Interviewer: The target is a CheW-like domain-containing protein from Aeromonas.

Target sequence: MDIIMNNIGSQAGESSASNYFMFRLNAGDSQYFAIDASEIKEIIVAPRLNKLPGYKGLVEGAFSLRESVVSVVDTCVAIGKRAMSPDDKKFVVVIERDKKLFGLMAAQVASIFSKNKSELLPPPPSLGSRHCITAIFNHHPDGDSKGQGRLVSVLDTGQILTSIG

Starting minibinder: MRLRFTGRRLADGTSRLFRVRDLDDPDADRPRYEVFAIRRRDAPDGTLRVFIFELDGRDRVAYIPVVDVPLAEFGEAELTRLVREAAR

Predicted starting complex, target first:
């Protein structure tokens, strides 16, 4: 068993890099989205959701995660798009923020990548605070810096949480 | 299963990625899992949050037991245990 273990978690240094969890909202679409991986409590296969009476659009429902109730949003709706296809509602990314839990529906998980602050660009005005996008970046797969890369939109999980109310 | 881990440091300087091969697999040259050990900034003792992805070619089938592991317990034995549990 060969493991290369080097000062995991003990290397104290100032770094502007954050780890981003990348995912898709539509398995057939080239658009990728990301959140700061440090905000993720859990990623699960989408469970059966209890529908919330009287709510429309944004909140899909809720489920029990141990002793907590987790509200799950349709992530496309949260960012100002049409609702996700039922076939794309495959995973829930559970976010912990301000001691509250909520879930983001996702179609496909991709990976975790590190990006420095200097690689983050402001979103176009049409995507800013109105569409819960806080930044964008261009992502090139490992070892391929020649291509156009893939444009990734970073979700504003704080704004999404506020929208749930 | 006999596992081989190949790790590298992520750009934040503290988090790690491990590619995991199952040596009993006929296609042992291809990674079967990726394990991310992400430093939790809000945990006081350097707890690592471990994400495990199962690989199917280039696609990740999200099988992700997200587990918080104290740094003092993090090592080959714990990684092997977590991957074996994820593989069940």
């Amino acid at each position: 068993m060969d493991i290369i273990m080097n000062n995991i978690g003990s290397q104290a240094g100032e770094s502007s890099a954050s780890n981003y969890f990348m995912f898709r909202l539509n398995a057939g679409d080239s658009q990728y989205f990301a959140i700061d991986a440090s905000e993720i409590k859990e990623i699960i296969v989408a469970p059966r959701l209890n529908k919330l009476p009287g709510y429309k659009g944004l909140v899909e429902g809720a489920f029990s995660l141990r002793e907590s109730v987790v509200s799950v949003v349709d992530t496309c709706v949260a960012i100002g798009k049409r609702a996700m296809s039922p076939d794309d509602k495959k995973f829930v990314v559970v976010i912990e923020r301000d001691k509250k839990l909520f879930g983001l529906m996702a179609a496909q998980v991709a990976s975790i990548f590190s990006k420095n602050k200097s690689e983050l660009l402001p979103p176009p005005p049409s995507l800013g605070s109105r569409h819960c996008i806080t930044a964008i970046f261009n992502h090139h797969p490992d070892g391929d810096s020649k291509g156009q890369g893939r444009l990734v939109s970073v979700l504003d999980t704080g704004q999404i949480l506020t929208s749930i109310g | 299963m006999r596992l081989r881990f190949t790790g590298r440091r992520l750009a934040d300087g503290t988090s790690r990625l491990f590619r995991v091969r199952d040596l009993d697999d006929p296609d042992a040259d291809r990674p079967r899992y990726e394990v991310f050990a992400i430093r939790r900034r809000d945990a006081p003792d350097g707890t690592l949050r471990v994400f495990i992805f199962e690989l199917d070619g280039r696609d990740r089938v999200a099988y992700i037991p997200v587990v918080d592991v104290p740094l003092a317990e993090f090592g080959e034995a714990e990684l092997t245990r977590l991957v074996r549990e994820a593989a069940r």

All structures and effects here are computed, not measured by experiment.

Is the binder mutant Phe51Asp predicted to be better, worse or tied?

Designer: Far worse. Phe51, on strand 4, rests against the target's Ile40 and Ile43. With aspartate, no reliable complex emerges, probably because a charge suits that greasy patch poorly.

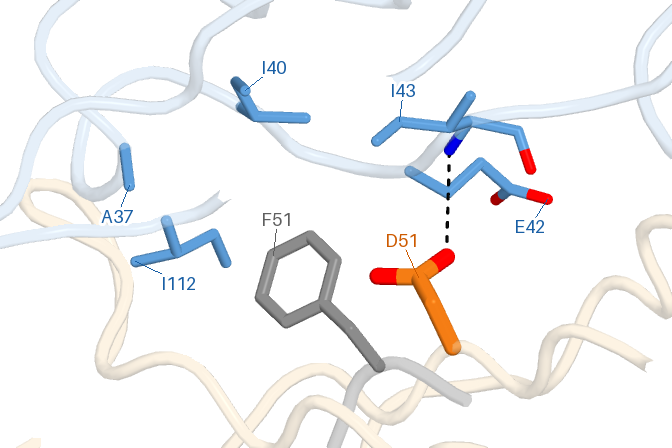
Phe51Asp near target Ile40 and Ile43, with the old side chain gray, the new one orange and target residues blue. Here and below, any dashes link polar atoms that lie close in one sampled model; the text goes by what most predictions agree on, which may be fewer bonds.

Interviewer: Evaluate Val61Ala: better binder, worse or equivalent?

Designer: Equivalent, by prediction. This loop valine has no consistent contact to lose, and alanine only grazes the target's Val109. The parent sequence stays.

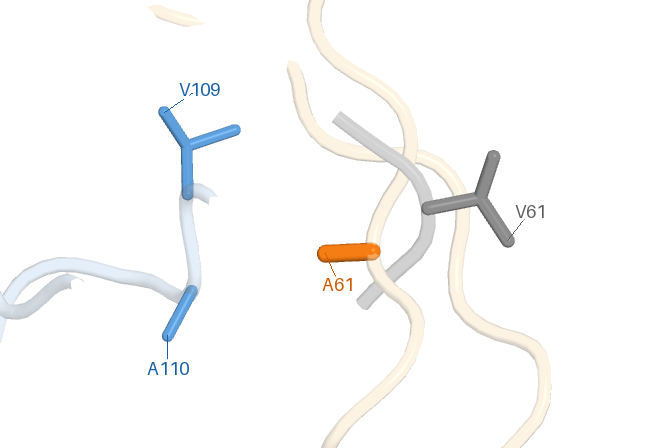
Val61Ala near target Val109 and Ala110, with the old binder overlaid on the new pose.

Interviewer: Would Leu10Thr+Arg19Lys bind more strongly or more weakly?

Designer: More weakly in the prediction, with no dependable pose. Loop residue Leu10 only brushes the target's Asn19 and Ser114, and Arg19 on strand 2 has no regular partner, so the contacts don't explain it.

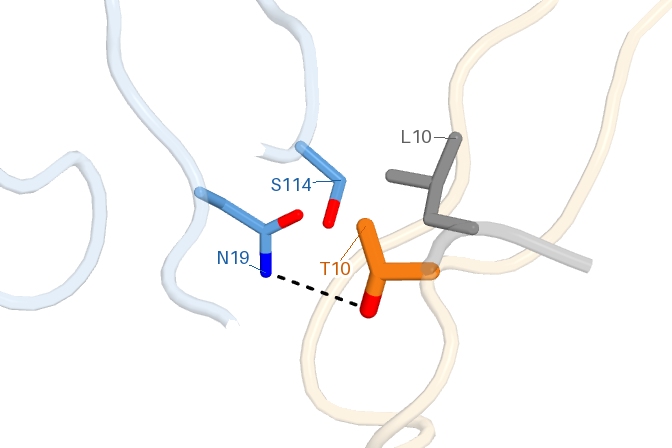
Leu10Thr near target Asn19 and Ser114.

Interviewer: True or false: Tyr63Arg strengthens binding.

Designer: True, predicted binding improves, and this becomes the parent sequence. Neither residue at this loop position holds a contact, so any effect seems indirect. The binder's Arg49 gains a hydrogen bond to the target's Ser38 backbone and leaves the like-charged Lys41, although two hydrogen bonds elsewhere disappear.

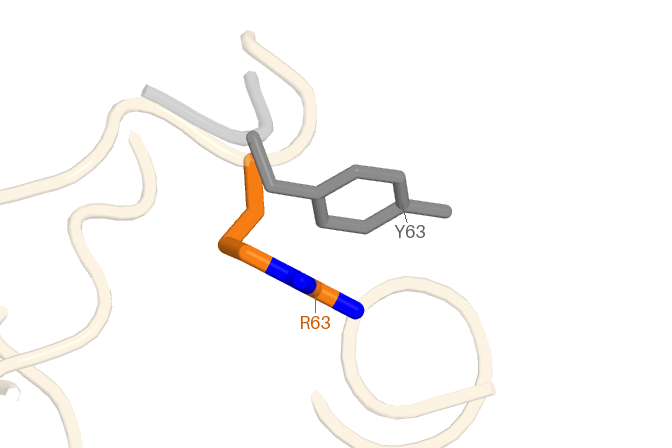
Tyr63Arg, with no target residue close enough to draw.

Interviewer: Does Asp12Pro retain, exceed or fall short of the parent sequence's binding?

Designer: It is predicted to fall far short. Loop residue Asp12 lies against the target's Ala17 and hydrogen-bonds to Asn19. Proline cannot make that bond and constrains the backbone, which may be why the pose becomes uncertain.

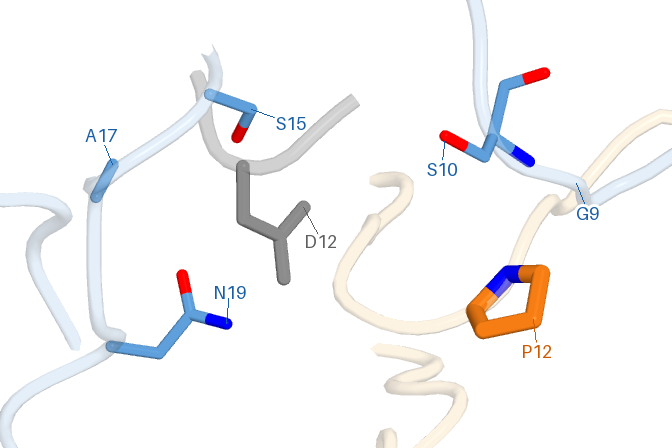
Asp12Pro overlaid on the earlier pose, near target Ala17 and Asn19.

Interviewer: Would swapping in Thr80Glu improve our hit?

Designer: No, the prediction is a lateral change, so it isn't kept. This helix position gains a contact with the target's Met1, but the pose shifts and the binder's Arg16 and Phe74 leave the target's Ile8. Gains and losses may cancel.

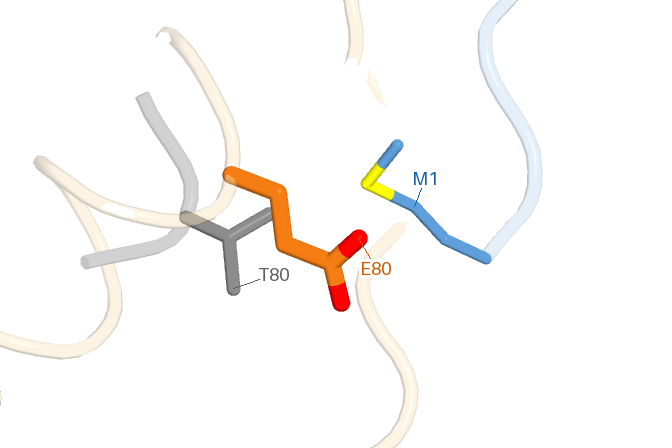
Thr80Glu near target Met1.

Interviewer: Better, worse or a tie for Phe51Trp?

Designer: Predicted worse. Tryptophan keeps the target's Ile40, Ile43 and Ile112 but loses Ala37, and the binder's Arg49 loses its bond to Ser38. The larger ring seems to fit less well, despite a new salt bridge elsewhere.

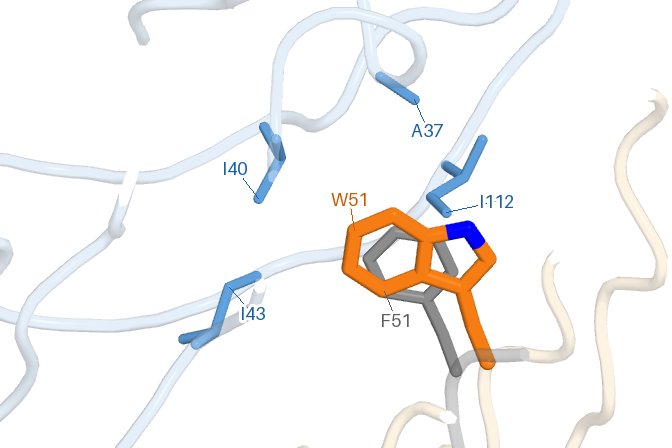
Phe51Trp among target Ala37, Ile40, Ile43 and Ile112.

Interviewer: How do you evaluate Phe36Thr?

Designer: As a worse binder, computationally. This strand 3 position still touches the target's Ile112, but a small, polar threonine probably covers it less well. The binder's Arg49 also returns near the target's positive Lys41.

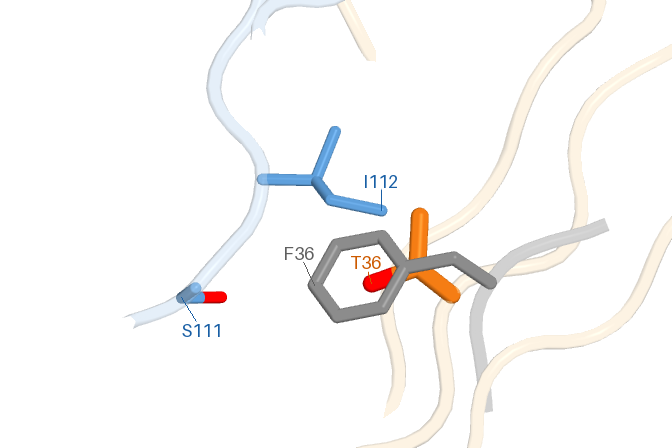
Phe36Thr beside target Ser111 and Ile112.

Interviewer: Stronger or weaker with Phe5Glu+Phe36Ile?

Designer: Predicted weaker. On strand 1, position 5 trades the target's Ile3 for Ile4 and Met5, while isoleucine at 36 keeps Ile112. The pose moves, and the binder's Phe51 loses Ala37 and Ile112. Two aromatic rings go together, so neither can be blamed alone.

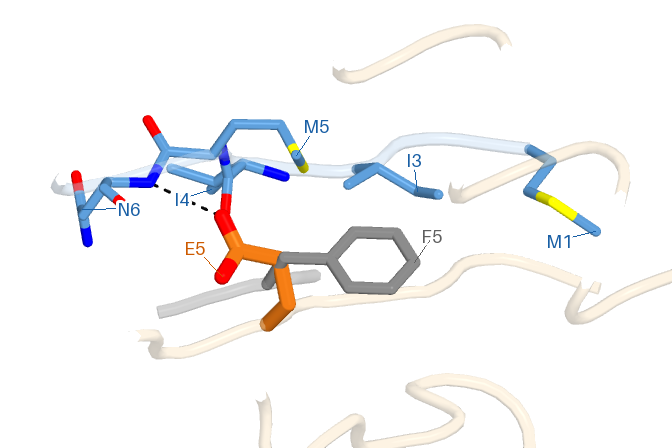
Phe5Glu near target Ile3, Ile4 and Met5.

Interviewer: True or false: Arg16Tyr strengthens binding.

Designer: True in the model, and it joins the parent sequence. Arg16, on strand 2, contacts the target's Ile8. Tyrosine keeps that, adds Ile4 and hydrogen-bonds to the Gly9 backbone. A ring with a polar tip seems well suited to hydrophobic side chains beside exposed backbone.

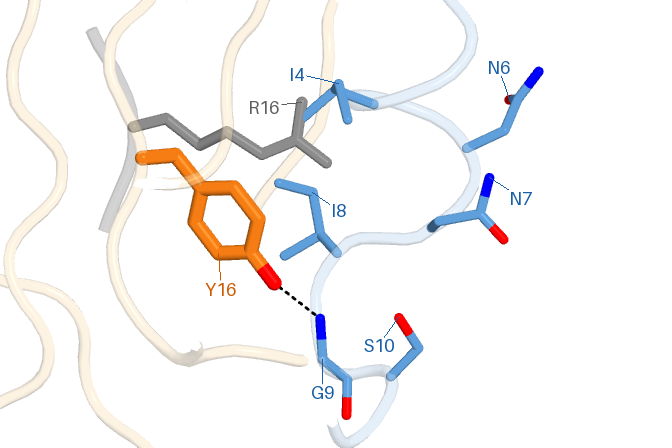
Arg16Tyr near target Ile4, Ile8 and Gly9.

Interviewer: Does Phe74Leu+Leu79Val retain, exceed or fall short?

Designer: Its predicted binding falls far short, without a trustworthy pose. Phe74, in a loop, leans on the target's Ile8, and Leu79, in the helix, skims Met5. Shrinking both may loosen this hydrophobic cluster or the binder's own fold.

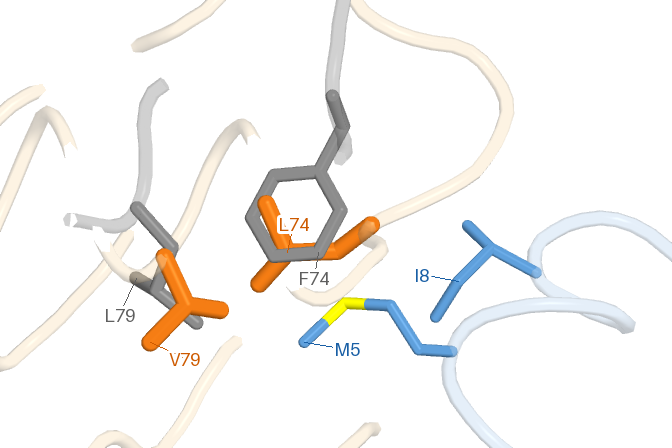
Phe74Leu+Leu79Val overlaid on the earlier pose, near target Met5 and Ile8.

Interviewer: Would switching to Val61Tyr+Glu76Leu be an improvement?

Designer: No, a predicted setback. Position 61 gives up the target's Phe91 for a faint touch on Val109, and helix position 76 moves from Met5 to Met1 and Ile3. The pose shifts, costing the binder's Phe5 and Tyr16 their contacts with Met5 and Ile4, respectively. Either mutation could be responsible.

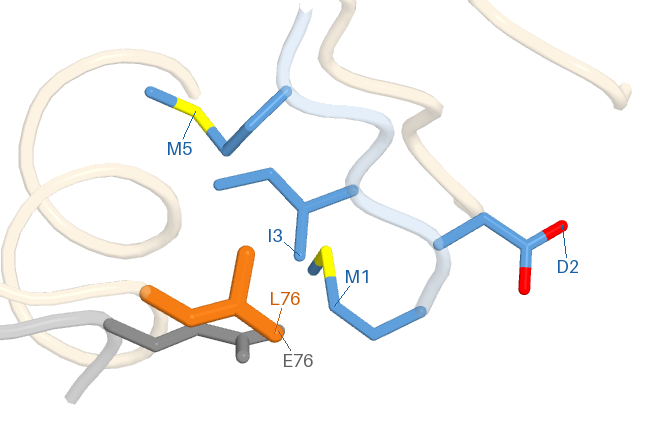
Glu76Leu near target Met1, Ile3 and Met5.

Interviewer: Tag Tyr16Leu: better, worse or tie?

Designer: Worse, as computed. Leucine still reaches the target's Ile4 and Ile8 but has no hydroxyl for the Gly9 backbone, and the binder's Gly7 loses its bond to Asp2. Hydrophobic contact alone apparently cannot replace tyrosine.

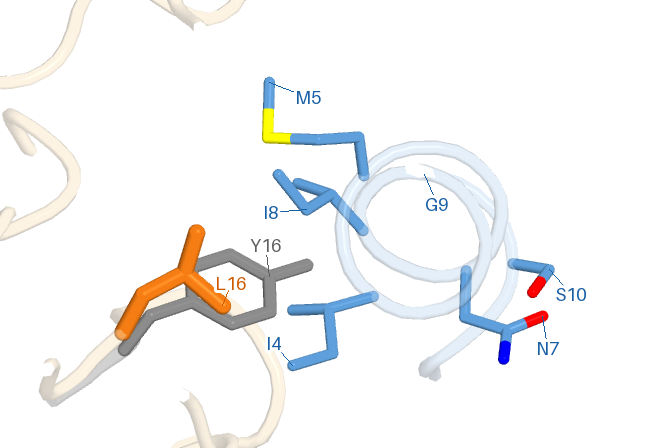
Tyr16Leu near target Ile4, Ile8 and Gly9.

Interviewer: Is Phe18Trp+Ala62Tyr a better, worse or equivalent binder?

Designer: Much worse by prediction, with no settled placement. Phe18, on strand 2, nestles among the target's Ile4, Met5 and Ile8, while loop residue Ala62 pairs backbones with Val45. Extra bulk could crowd either site.

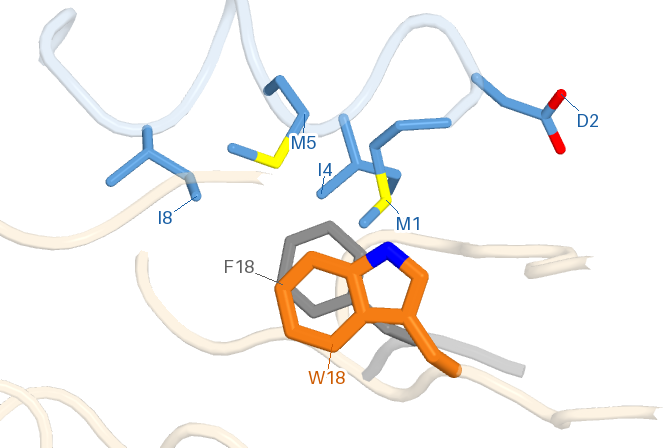
Phe18Trp near target Ile4, Met5 and Ile8.

Interviewer: Would you call Leu17Arg+Val61Ala stronger or weaker?

Designer: Predicted stronger, and both enter the parent sequence. Position 17, on strand 2, has no stable contact before or after, and position 61 keeps the target's Phe91, so the contacts offer no explanation. Val61Ala alone tied earlier, but in a different background, so the credit is uncertain.

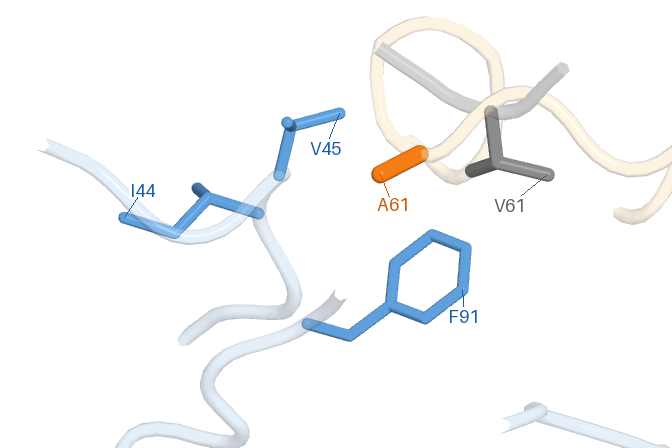
Val61Ala near target Val45 and Phe91.

Interviewer: True or false: Ala62Thr+Ile64Val strengthens binding.

Designer: True, computed binding improves, and both are carried forward. Thr62 lightly touches the target's Val45 and now Phe91, while Val64 keeps Ile43 and Val109. The binder's Ala61 gains a backbone hydrogen bond with Val109, and its Phe53 reaches Ala110. Together the mutations may seat this loop better, though a salt bridge elsewhere is lost.

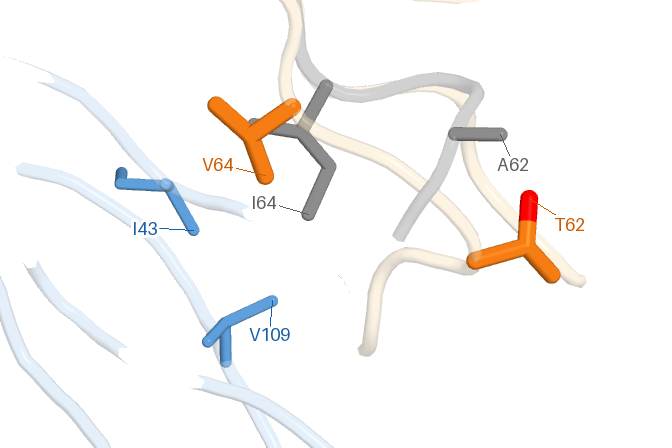
Ala62Thr+Ile64Val near target Ile43 and Val109.

Interviewer: Does Ala61Arg retain, exceed or fall short of that?

Designer: It falls far short in the prediction. Arginine contacts the target's Val109 and hydrogen-bonds to the Ala110 backbone, but the backbone pairing with Val109 goes, as does the binder's Val64 contact there. The long side chain probably displaces the loop.

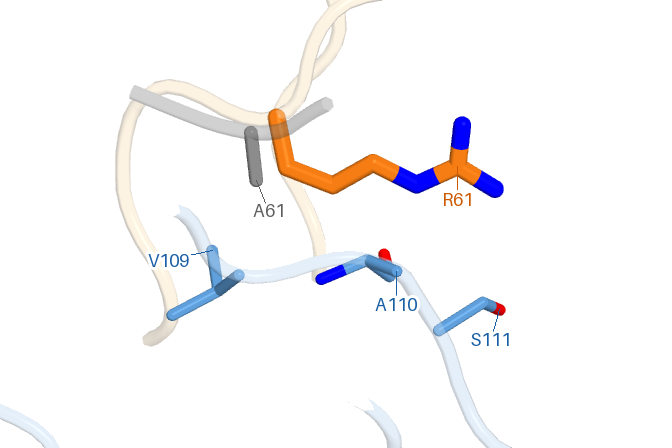
Ala61Arg near target Val109 and Ala110.

Interviewer: Would swapping in Phe36Trp improve our hit?

Designer: No, a large predicted setback. Tryptophan keeps the target's Ile112 and adds Phe113, but the binder's Arg9, Tyr16 and Ala61 lose their holds on Ala12, Ile4 and Val109, respectively. The bigger ring may unsettle the wider interface.

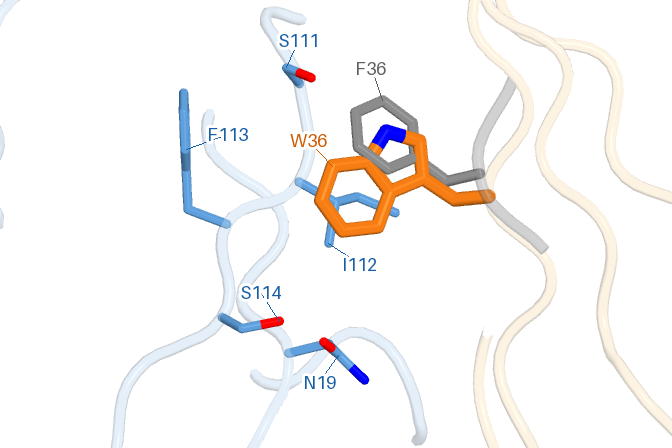
Phe36Trp near target Ile112 and Phe113.

Interviewer: Which design is best overall?

Designer: The one carrying Arg16Tyr+Leu17Arg+Val61Ala+Ala62Thr+Tyr63Arg+Ile64Val. It is predicted to bind far better than the start, with a confidently modelled interface.

Its sequence: MRLRFTGRRLADGTSYRFRVRDLDDPDADRPRYEVFAIRRRDAPDGTLRVFIFELDGRDRATRVPVVDVPLAEFGEAELTRLVREAAR

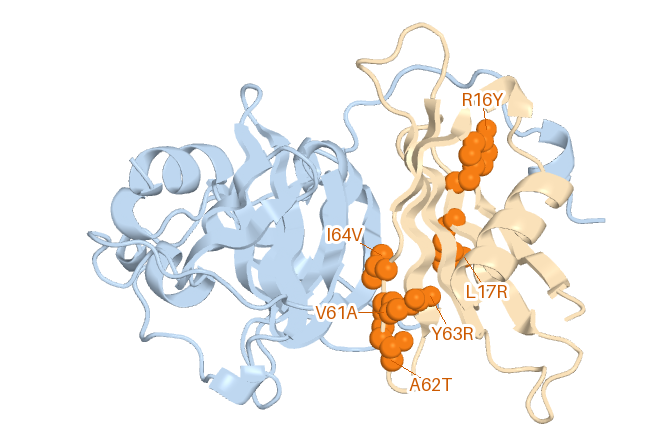
The whole final complex, with the target pale blue, the binder pale orange and side chains that differ from the start as orange spheres.

Interviewer: What does this target want from a binder?

Designer: The predictions favor hydrophobic cover for two regions. The target's Ile40, Ile43 and Ile112 take the binder's Phe51, with Phe36 and Phe53 also on Ile112. At 36 and 51, phenylalanine beats every replacement tried, smaller or larger. The target's Ile4, Met5 and Ile8 take a cluster including the binder's Phe5, Tyr16, Phe18 and Phe74. Tyrosine at 16 has the clearest support, since the others change only in pairs.

They also favor a compact binder loop, with Ala61 pairing backbones with the target's Val109 and Thr62 and Val64 close by. Around the edges, the binder's Asp12 hydrogen-bonds to the target's Asn19, and its Arg17 and Arg19 form salt bridges with Asp142 in the final model. Arginine is preferred to tyrosine at 63 despite making no lasting contact.

The predictions argue against charge at 51, tryptophan at 36 or 51, proline at 12 and bulk at 61, and against adding a contact at the cost of those already holding the pose.